A surface that sets charged side chains beside hydrophobic ones poses a double problem: a binder must cover the nonpolar patches without stranding a charge away from water or a partner. The site considered here combines lysine-rich helix with strands bearing valine and isoleucine. It belongs to a type II toxin-antitoxin system HicB family antitoxin from Bacteroidota, and the binder is a nanobody. All structures and binding effects described here come from prediction, not measurement.

Target sequence: MRKLRAIISKGPEDYGAWIEKFPGVYGAGETVAEAKKNLKEGLKLYVKHNEVPDWLKNKEYVVIYKYDSQSFLNYFKGIFTNAALERLSGINQRQINHYATGRKKPRPEQLKKLEIGIHKLAGELLAVEL

Starting nanobody: QVQLVESGGGLVQAGGSLRLSCGASGTISLFQDLGWYRQASGKQRELVASIDNGWIIDYADSVKGRFTISRDNAKNTVYLQMNSLKPEDTAVYYCKAARVSGVDASAYWGQGTQVTVSS

Structure prediction before any mutation:
Amino acid sequence: MRKLRAIISKGPEDYGAWIEKFPGVYGAGETVAEAKKNLKEGLKLYVKHNEVPDWLKNKEYVVIYKYDSQSFLNYFKGIFTNAALERLSGINQRQINHYATGRKKPRPEQLKKLEIGIHKLAGELLAVEL
Amino acid sequence: QVQLVESGGGLVQAGGSLRLSCGASGTISLFQDLGWYRQASGKQRELVASIDNGWIIDYADSVKGRFTISRDNAKNTVYLQMNSLKPEDTAVYYCKAARVSGVDASAYWGQGTQVTVSS
Repeated sequence: MRKLRAIISKGPEDYGAWIEKFPGVYGAGETVAEAKKNLKEGLKLYVKHNEVPDWLKNKEYVVIYKYDSQSFLNYFKGIFTNAALERLSGINQRQINHYATGRKKPRPEQLKKLEIGIHKLAGELLAVEL
Repeated sequence: QVQLVESGGGLVQAGGSLRLSCGASGTISLFQDLGWYRQASGKQRELVASIDNGWIIDYADSVKGRFTISRDNAKNTVYLQMNSLKPEDTAVYYCKAARVSGVDASAYWGQGTQVTVSS
């Protein structure tokens, strides 16, 4: 299964999304969700209007999203409170808020704490039965 | 680990309708992409319709306006409503699910269901 790496980043006015191997395919939006949607529509149009490999035409791939910290925090703020993110990551709520607003940029170790916390939660959620 | 089972195929006259179902043993809301593919005798498998976890739907040009893909996450089922069927729609139809889990990417395929459209 091929992997396409899509980058999500907060710009000055909006969010941008692009695929590393397809720099001409870009999505923008006022939200991360909108940017991702527009990226996928852009890729669909690219495939329709260009000669592409069969695996791309037949969607024989998955998309791996890499978020900058601001994009990640704003995309998931409707799901996670800052208190929940602190509980998951060990990063205090004030720092999480600074990362979400772009006032501070987290160091790689802080990004790793966030990533480990959300991956641990994902594993626990998969084990839930109701 | 994830099993996909297609149903709803069969023999139908041109102009008729069929509804394909794909039941999953796993939780389909975890899949990044769900789709229907078909393979006519002697041809390569082709995408018919897909629906992603962000609700982007894509159709092959040959089926637009006639086929509708949908999903029911609560029932772990993906559907393909096929209307105005033509003999060229005759194929084995396969359900596919793709997901990312950490660094792993996996695709799961059903065994297929035959659709035959007579003129």

Numbering runs sequentially along each chain, without an antibody numbering scheme. In the starting model, the binder's CDR2 faces the target's lysines, with Asp52 pairing with target Lys40 and Asp58 with target Lys44 and Lys59. Binder Gln32 in CDR1 and Val100 and Ala105 in CDR3 gather around target Val62. Each variant is compared with the baseline, the best design so far. Substitutions always refer to the binder.

Predicted binding under serine 50 to asparagine with alanine 98 to leucine is impaired. Ser50 in CDR2 hydrogen-bonds to target Lys59, while Ala98 in CDR3 only grazes target Met1 and Val62. The variant has no reliable bound structure, so a disturbed hydrogen bond cannot be told apart from crowding by leucine.

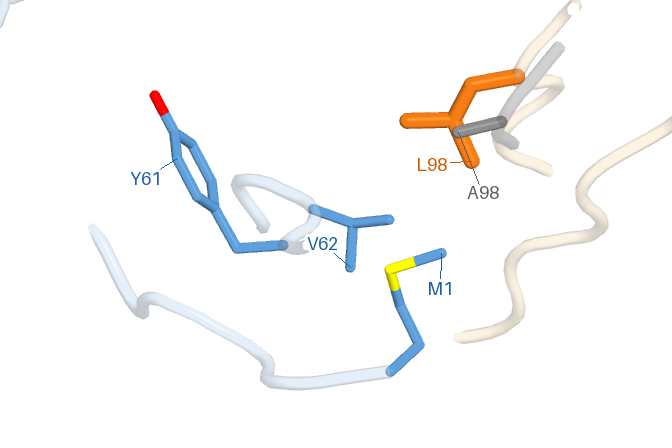
Alanine 98 to leucine beside target Met1, Tyr61 and Val62, with the old side chain in gray, the new one in orange and target residues in blue. Throughout, dashed lines are the polar contacts of just the one model drawn; the text follows the consensus of the predictions, so the two can differ.

Scoring alanine 98 to serine with valine 100 to asparagine suggests much poorer binding. Val100 normally rests against target Val62 and Ile64, and the model cannot place this variant with confidence. A polar amide is plausibly a poor partner for that hydrophobic patch, although the serine may share the blame.

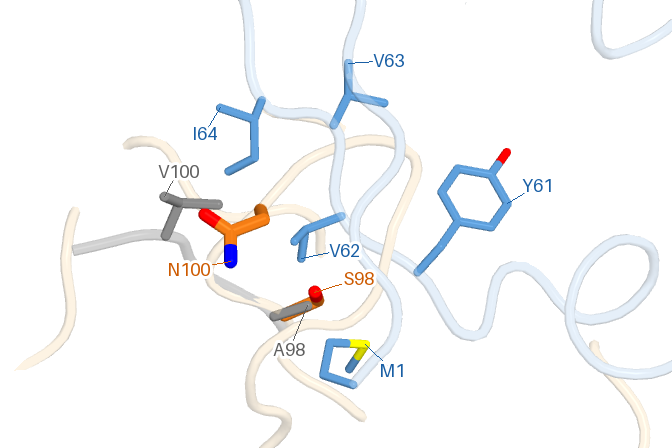
Valine 100 to asparagine and alanine 98 to serine, laid onto the baseline pose near target Met1, Val62 and Ile64.

Leucine 30 to arginine and alanine 105 to arginine, applied together, yield a far looser binder in the prediction. Leu30 in CDR1 lies against target Leu126, and Ala105 against target Met1, Lys3 and Val62. No dependable pose remains. Both substitutions bring a long cation to a nonpolar contact, and Arg105 may also be repelled by Lys3.

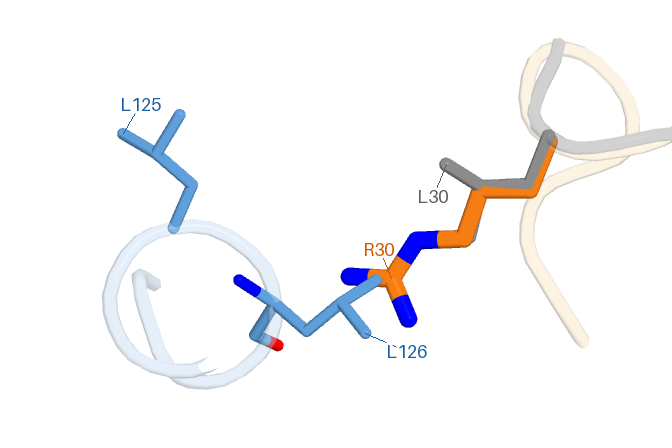
Leucine 30 to arginine, laid onto the baseline pose beside target Leu125 and Leu126.

Aspartate 33 to valine with alanine 105 to leucine is worth a look, because it sharply impairs modelled binding. Asp33 in CDR1 makes only marginal contact with target Lys59, whereas Ala105 is already in close contact with the target. Lost charge attraction or excess bulk could be responsible, but the pose is too uncertain to say.

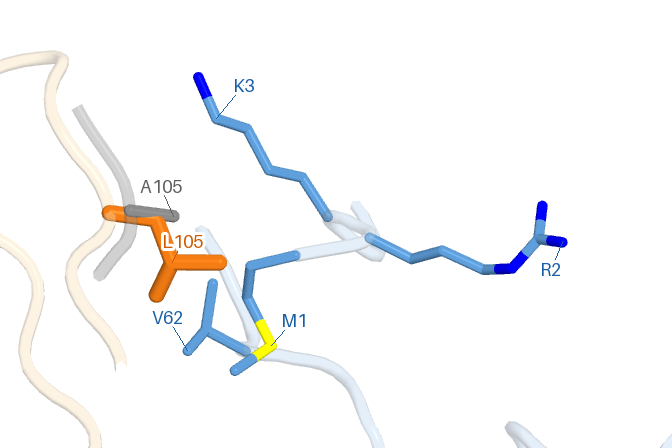
Alanine 105 to leucine, laid onto the baseline pose near target Met1, Arg2, Lys3 and Val62.

Our model estimates that alanine 107 to tyrosine leaves binding about the same. This CDR3 alanine hardly reaches target Met1. Tyrosine lies against target Met1, Glu60 and Tyr61 and hydrogen-bonds to the backbone of the last two, while binder Ala105 loses target Lys3. Extra contacts need not bring a net gain, and the starting design remains the baseline.

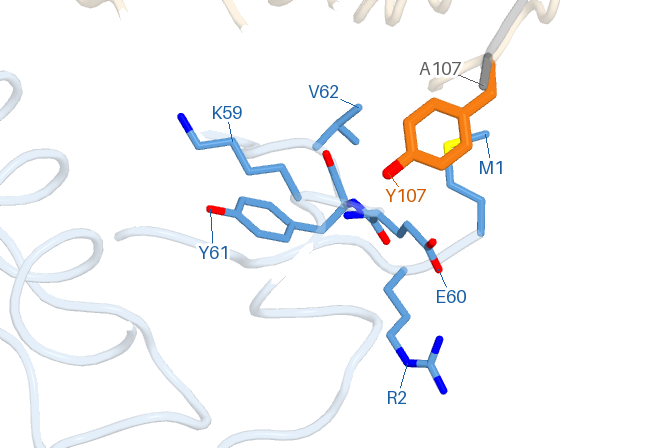
Alanine 107 to tyrosine beside target Met1, Glu60 and Tyr61.

Computed binding under alanine 105 to tryptophan is severely impaired, and no trustworthy complex emerges. Because this substitution stands alone, the loss belongs to position 105. The likely reason is that an indole cannot fit where a methyl group meets target Met1, Lys3 and Val62.

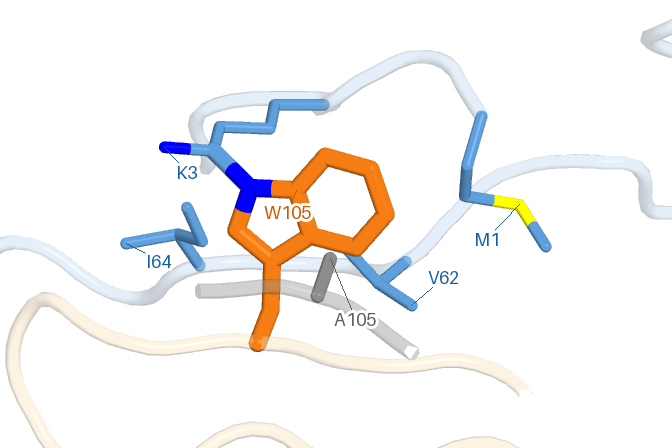
Alanine 105 to tryptophan near target Met1, Lys3, Val62 and Ile64.

Scoring isoleucine 56 to histidine with alanine 98 to leucine suggests far weaker binding. Ile56 in CDR2 leans on target Lys37 and Lys40, whose hydrocarbon stems can suit an aliphatic partner better than a polar ring. However, the variant's placement is unresolved, and Leu98 has already appeared in a weakened design, so histidine cannot be singled out.

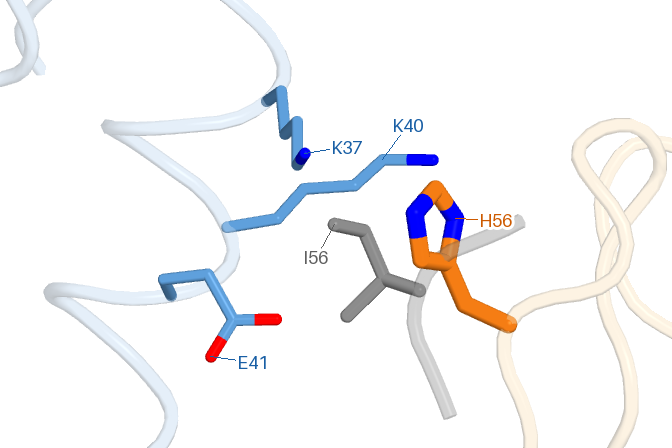
Isoleucine 56 to histidine beside target Lys37, Lys40 and Glu41.

Valine 100 to leucine, applied to this binder, yields a tighter predicted complex. Leucine keeps valine's contacts with target Val62 and Ile64 and extends to target Lys3, while binder Ser50 now packs against target Lys59. One more carbon appears to cover the strand surface better without changing the chemistry. This variant becomes the baseline.

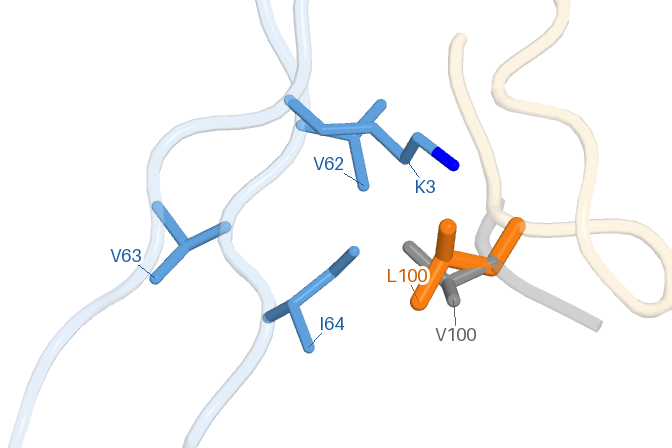
Valine 100 to leucine against target Lys3, Val62, Val63 and Ile64.

Glutamine 32 to arginine greatly impairs predicted binding. Gln32 sits against target Val62 and Val63 and hydrogen-bonds to the Val63 backbone. With arginine, the model finds no convincing arrangement. A compact, neutral amide probably meets this strand in a way that a longer, charged side chain cannot.

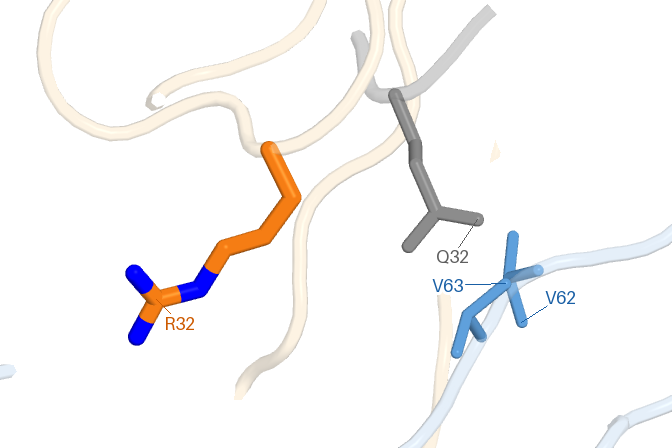
Glutamine 32 to arginine beside target Val62 and Val63.

Our model estimates that glycine 54 to phenylalanine with isoleucine 56 to valine boosts binding. Gly54 has no consistent contact, but phenylalanine spreads over target Ala33, Lys36 and Lys37. Val56 keeps the contacts that isoleucine makes in this baseline, with target Lys40 and Glu41, and adds Lys37. The ring's cover of the helix is an attractive explanation, though neither substitution is tested alone. Both are carried forward.

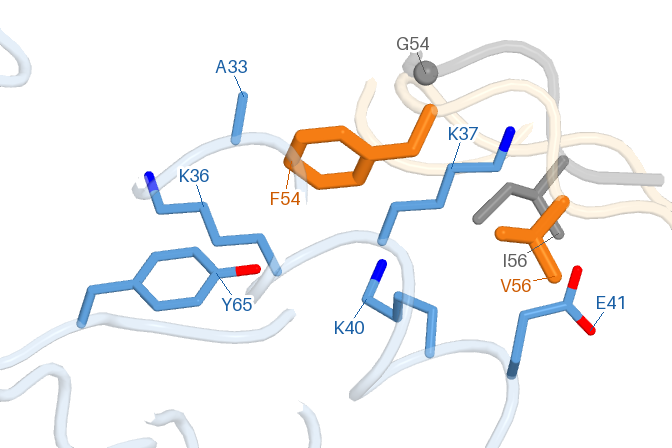
Glycine 54 to phenylalanine and isoleucine 56 to valine along target Ala33, Lys36, Lys37, Lys40 and Glu41.

Predicted binding under aspartate 33 to leucine is preserved. Leucine packs against target Lys59, which aspartate only brushes. The new nonpolar contact may offset a lost charge attraction, and position 33 evidently need not be acidic here. The baseline keeps Asp33.

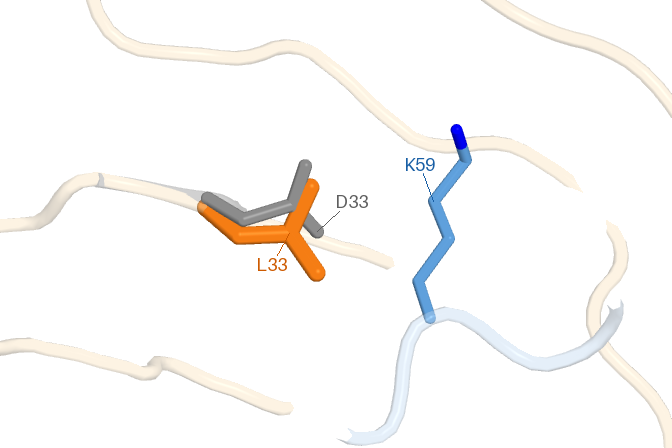
Aspartate 33 to leucine beside target Lys59.

Scoring asparagine 53 to aspartate with serine 106 to alanine suggests better binding. Asn53 in CDR2 scarcely meets target Lys40, whereas the similarly shaped aspartate forms a salt bridge with it, joining binder Asp52. Position 106 in CDR3 only skims target Met1 before and after. The salt bridge is the likelier cause, but the two are not separated, and both enter the baseline.

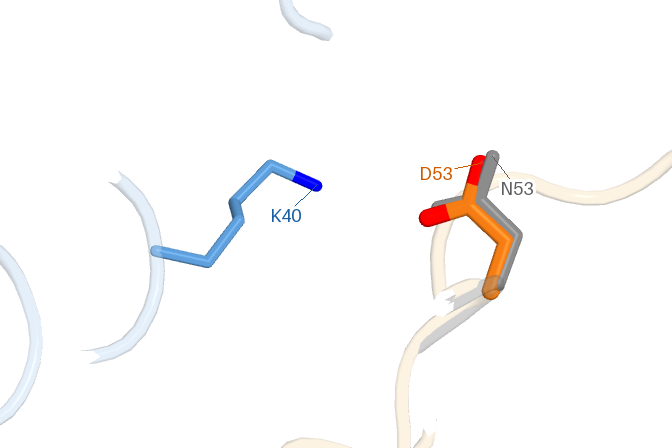
Asparagine 53 to aspartate beside target Lys40.

Valine 56 to threonine and alanine 105 to leucine, applied together, yield a much looser binder in the model. Thr56 retains target Lys40 and Glu41 but loses Lys37, to which the backbone of binder Phe54 now hydrogen-bonds. Leu105 adds target Lys3 to Met1 and Val62, while binder Ala107 loses Met1. These modest shifts do not explain so large a drop, though a hydroxyl among lysine stems and crowding at position 105 are both candidates.

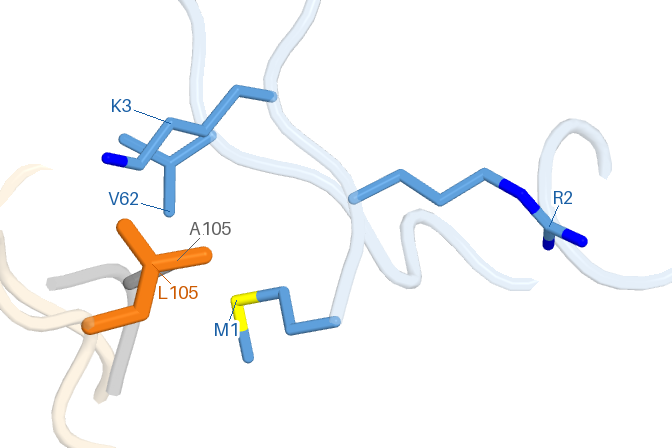
Alanine 105 to leucine against target Met1, Arg2, Lys3 and Val62.

Aspartate 52 to serine with lysine 96 to threonine strongly impairs computed binding. Asp52 bridges to target Lys40, and Lys96 in CDR3 hydrogen-bonds to the backbone of target Lys59. The variant gives no credible pose. Both replacements are shorter and uncharged, so two polar anchors are probably lost at once, in unknown proportions.

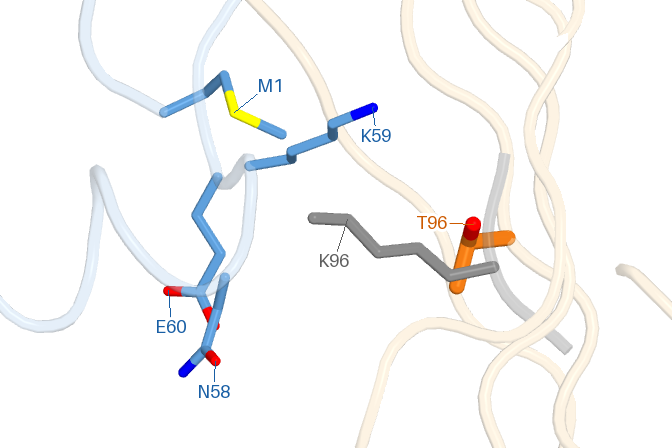
Lysine 96 to threonine near target Met1, Asn58, Lys59 and Glu60.

Our model estimates that arginine 99 to glycine diminishes binding. Either residue at this CDR3 position makes only slight contact with target Val62, so the effect seems indirect. Binder Ala98 gains target Met1 and Ala105 gains Lys3, but Gln32 loses Val62 and Asp58 loses both packing and its salt bridge with Lys59. Glycine may loosen the loop and shift how the nanobody sits.

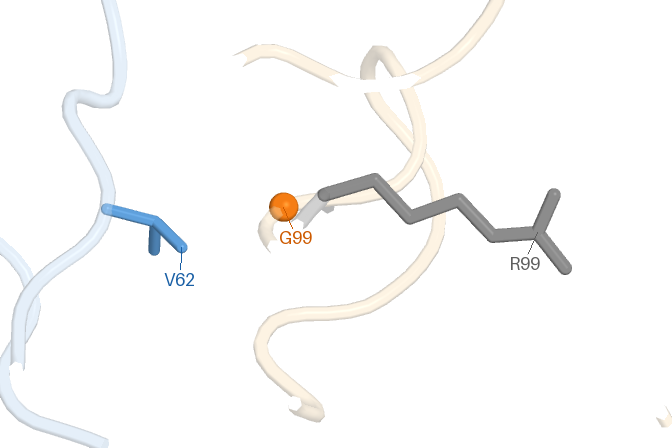
Arginine 99 to glycine near target Val62.

Modelled binding under phenylalanine 54 to valine with alanine 105 to isoleucine is impaired. Val54 touches target Lys37 and Lys40 but gives up the ring's contacts with Ala33 and Lys36. Ile105 adds target Arg2 and Lys3, while binder Val56 loses target Lys37 and Asp58 loses Lys59. Either substitution could be responsible, although every variant that enlarges Ala105 has fared worse, consistent with limited room there.

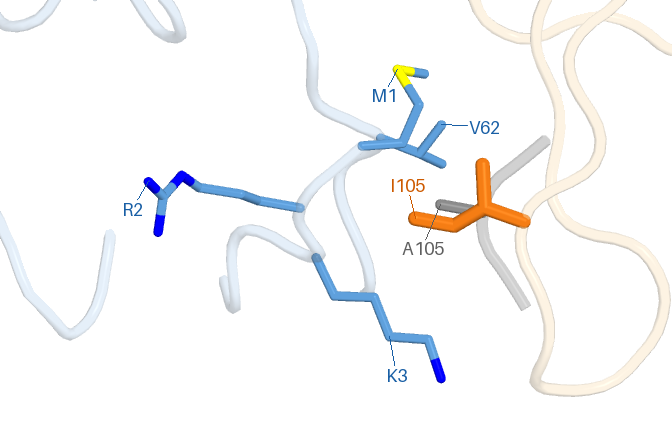
Alanine 105 to isoleucine against target Met1, Arg2, Lys3 and Val62.

Scoring aspartate 58 to tyrosine suggests poorer binding. In this baseline, Asp58 in CDR2 lies against target Lys44 and Lys59 and forms salt bridges with Lys48 and Lys59. Tyrosine merely grazes Lys44. Binder Asp33 takes up a salt bridge to Lys59, Ser50 trades packing on that lysine for a hydrogen bond, and Ala107 loses target Met1. The rearrangement apparently cannot replace a carboxylate set among lysines.

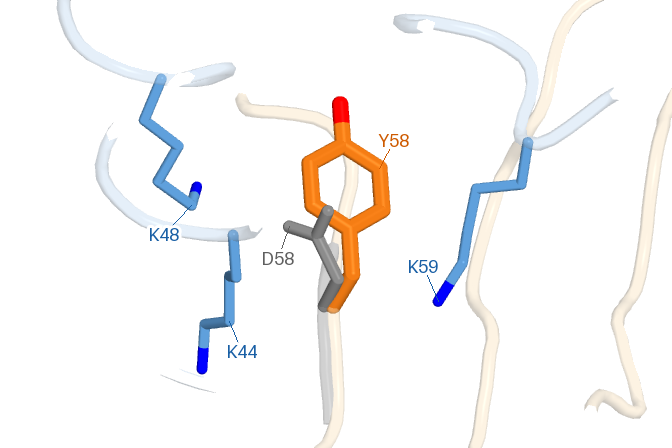
Aspartate 58 to tyrosine among target Lys44, Lys48 and Lys59.

Serine 50 to tyrosine, applied to this binder, yields predicted binding equivalent to the baseline. Both side chains pack against target Lys59. Binder Asp33 gains a salt bridge to that lysine, but Leu47 and Asp58 lose their packing on it, and Val56 loses target Lys37. The ring seems to redistribute contacts without net benefit, so Ser50 stays.

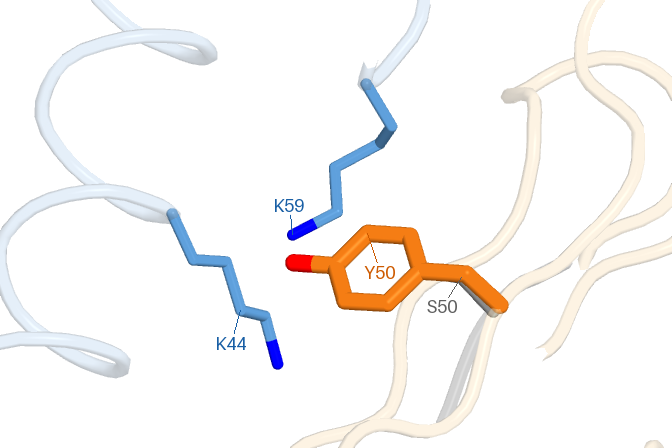
Serine 50 to tyrosine beside target Lys44 and Lys59.

The best design overall carries asparagine 53 to aspartate, glycine 54 to phenylalanine, isoleucine 56 to valine, valine 100 to leucine and serine 106 to alanine. It is predicted to bind far better than the starting nanobody, with a confidently modelled interface.

Final nanobody: QVQLVESGGGLVQAGGSLRLSCGASGTISLFQDLGWYRQASGKQRELVASIDDFWVIDYADSVKGRFTISRDNAKNTVYLQMNSLKPEDTAVYYCKAARLSGVDAAAYWGQGTQVTVSS

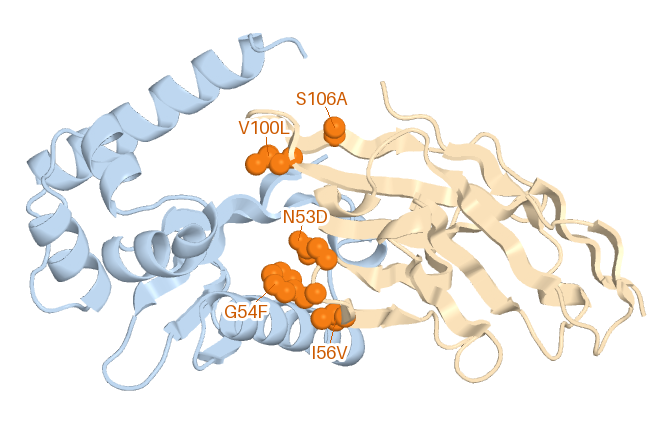
The final complex, with the target in pale blue, the binder in pale orange and side chains that differ from the start as orange spheres.

For this target, the predictions favor a binder that meets both the charged tips and the nonpolar stems of its lysines. That means acids at binder positions 52 and 53 for target Lys40, and at 58 for target Lys48 and Lys59. Alongside them, an aromatic ring at 54 and a small aliphatic residue at 56 cover the helix from target Ala33 to Glu41. On the strand, the predictions favor leucine at 100 against target Val62 and Ile64, glutamine at 32 for the target Val63 backbone, and a small alanine at 105. Binder Tyr37 and Lys96 supply further hydrogen bonds to the backbone of target Asn58 and Lys59.

The predictions disfavor bulk at 105, arginine at 32, glycine at 99 and tyrosine in place of the acid at 58. Polar replacements at 56 and 100 and changes at 98 also look unpromising, though they appear only in pairs. Leucine at 33 and tyrosine at 50 or 107 are tolerated but bring no expected gain.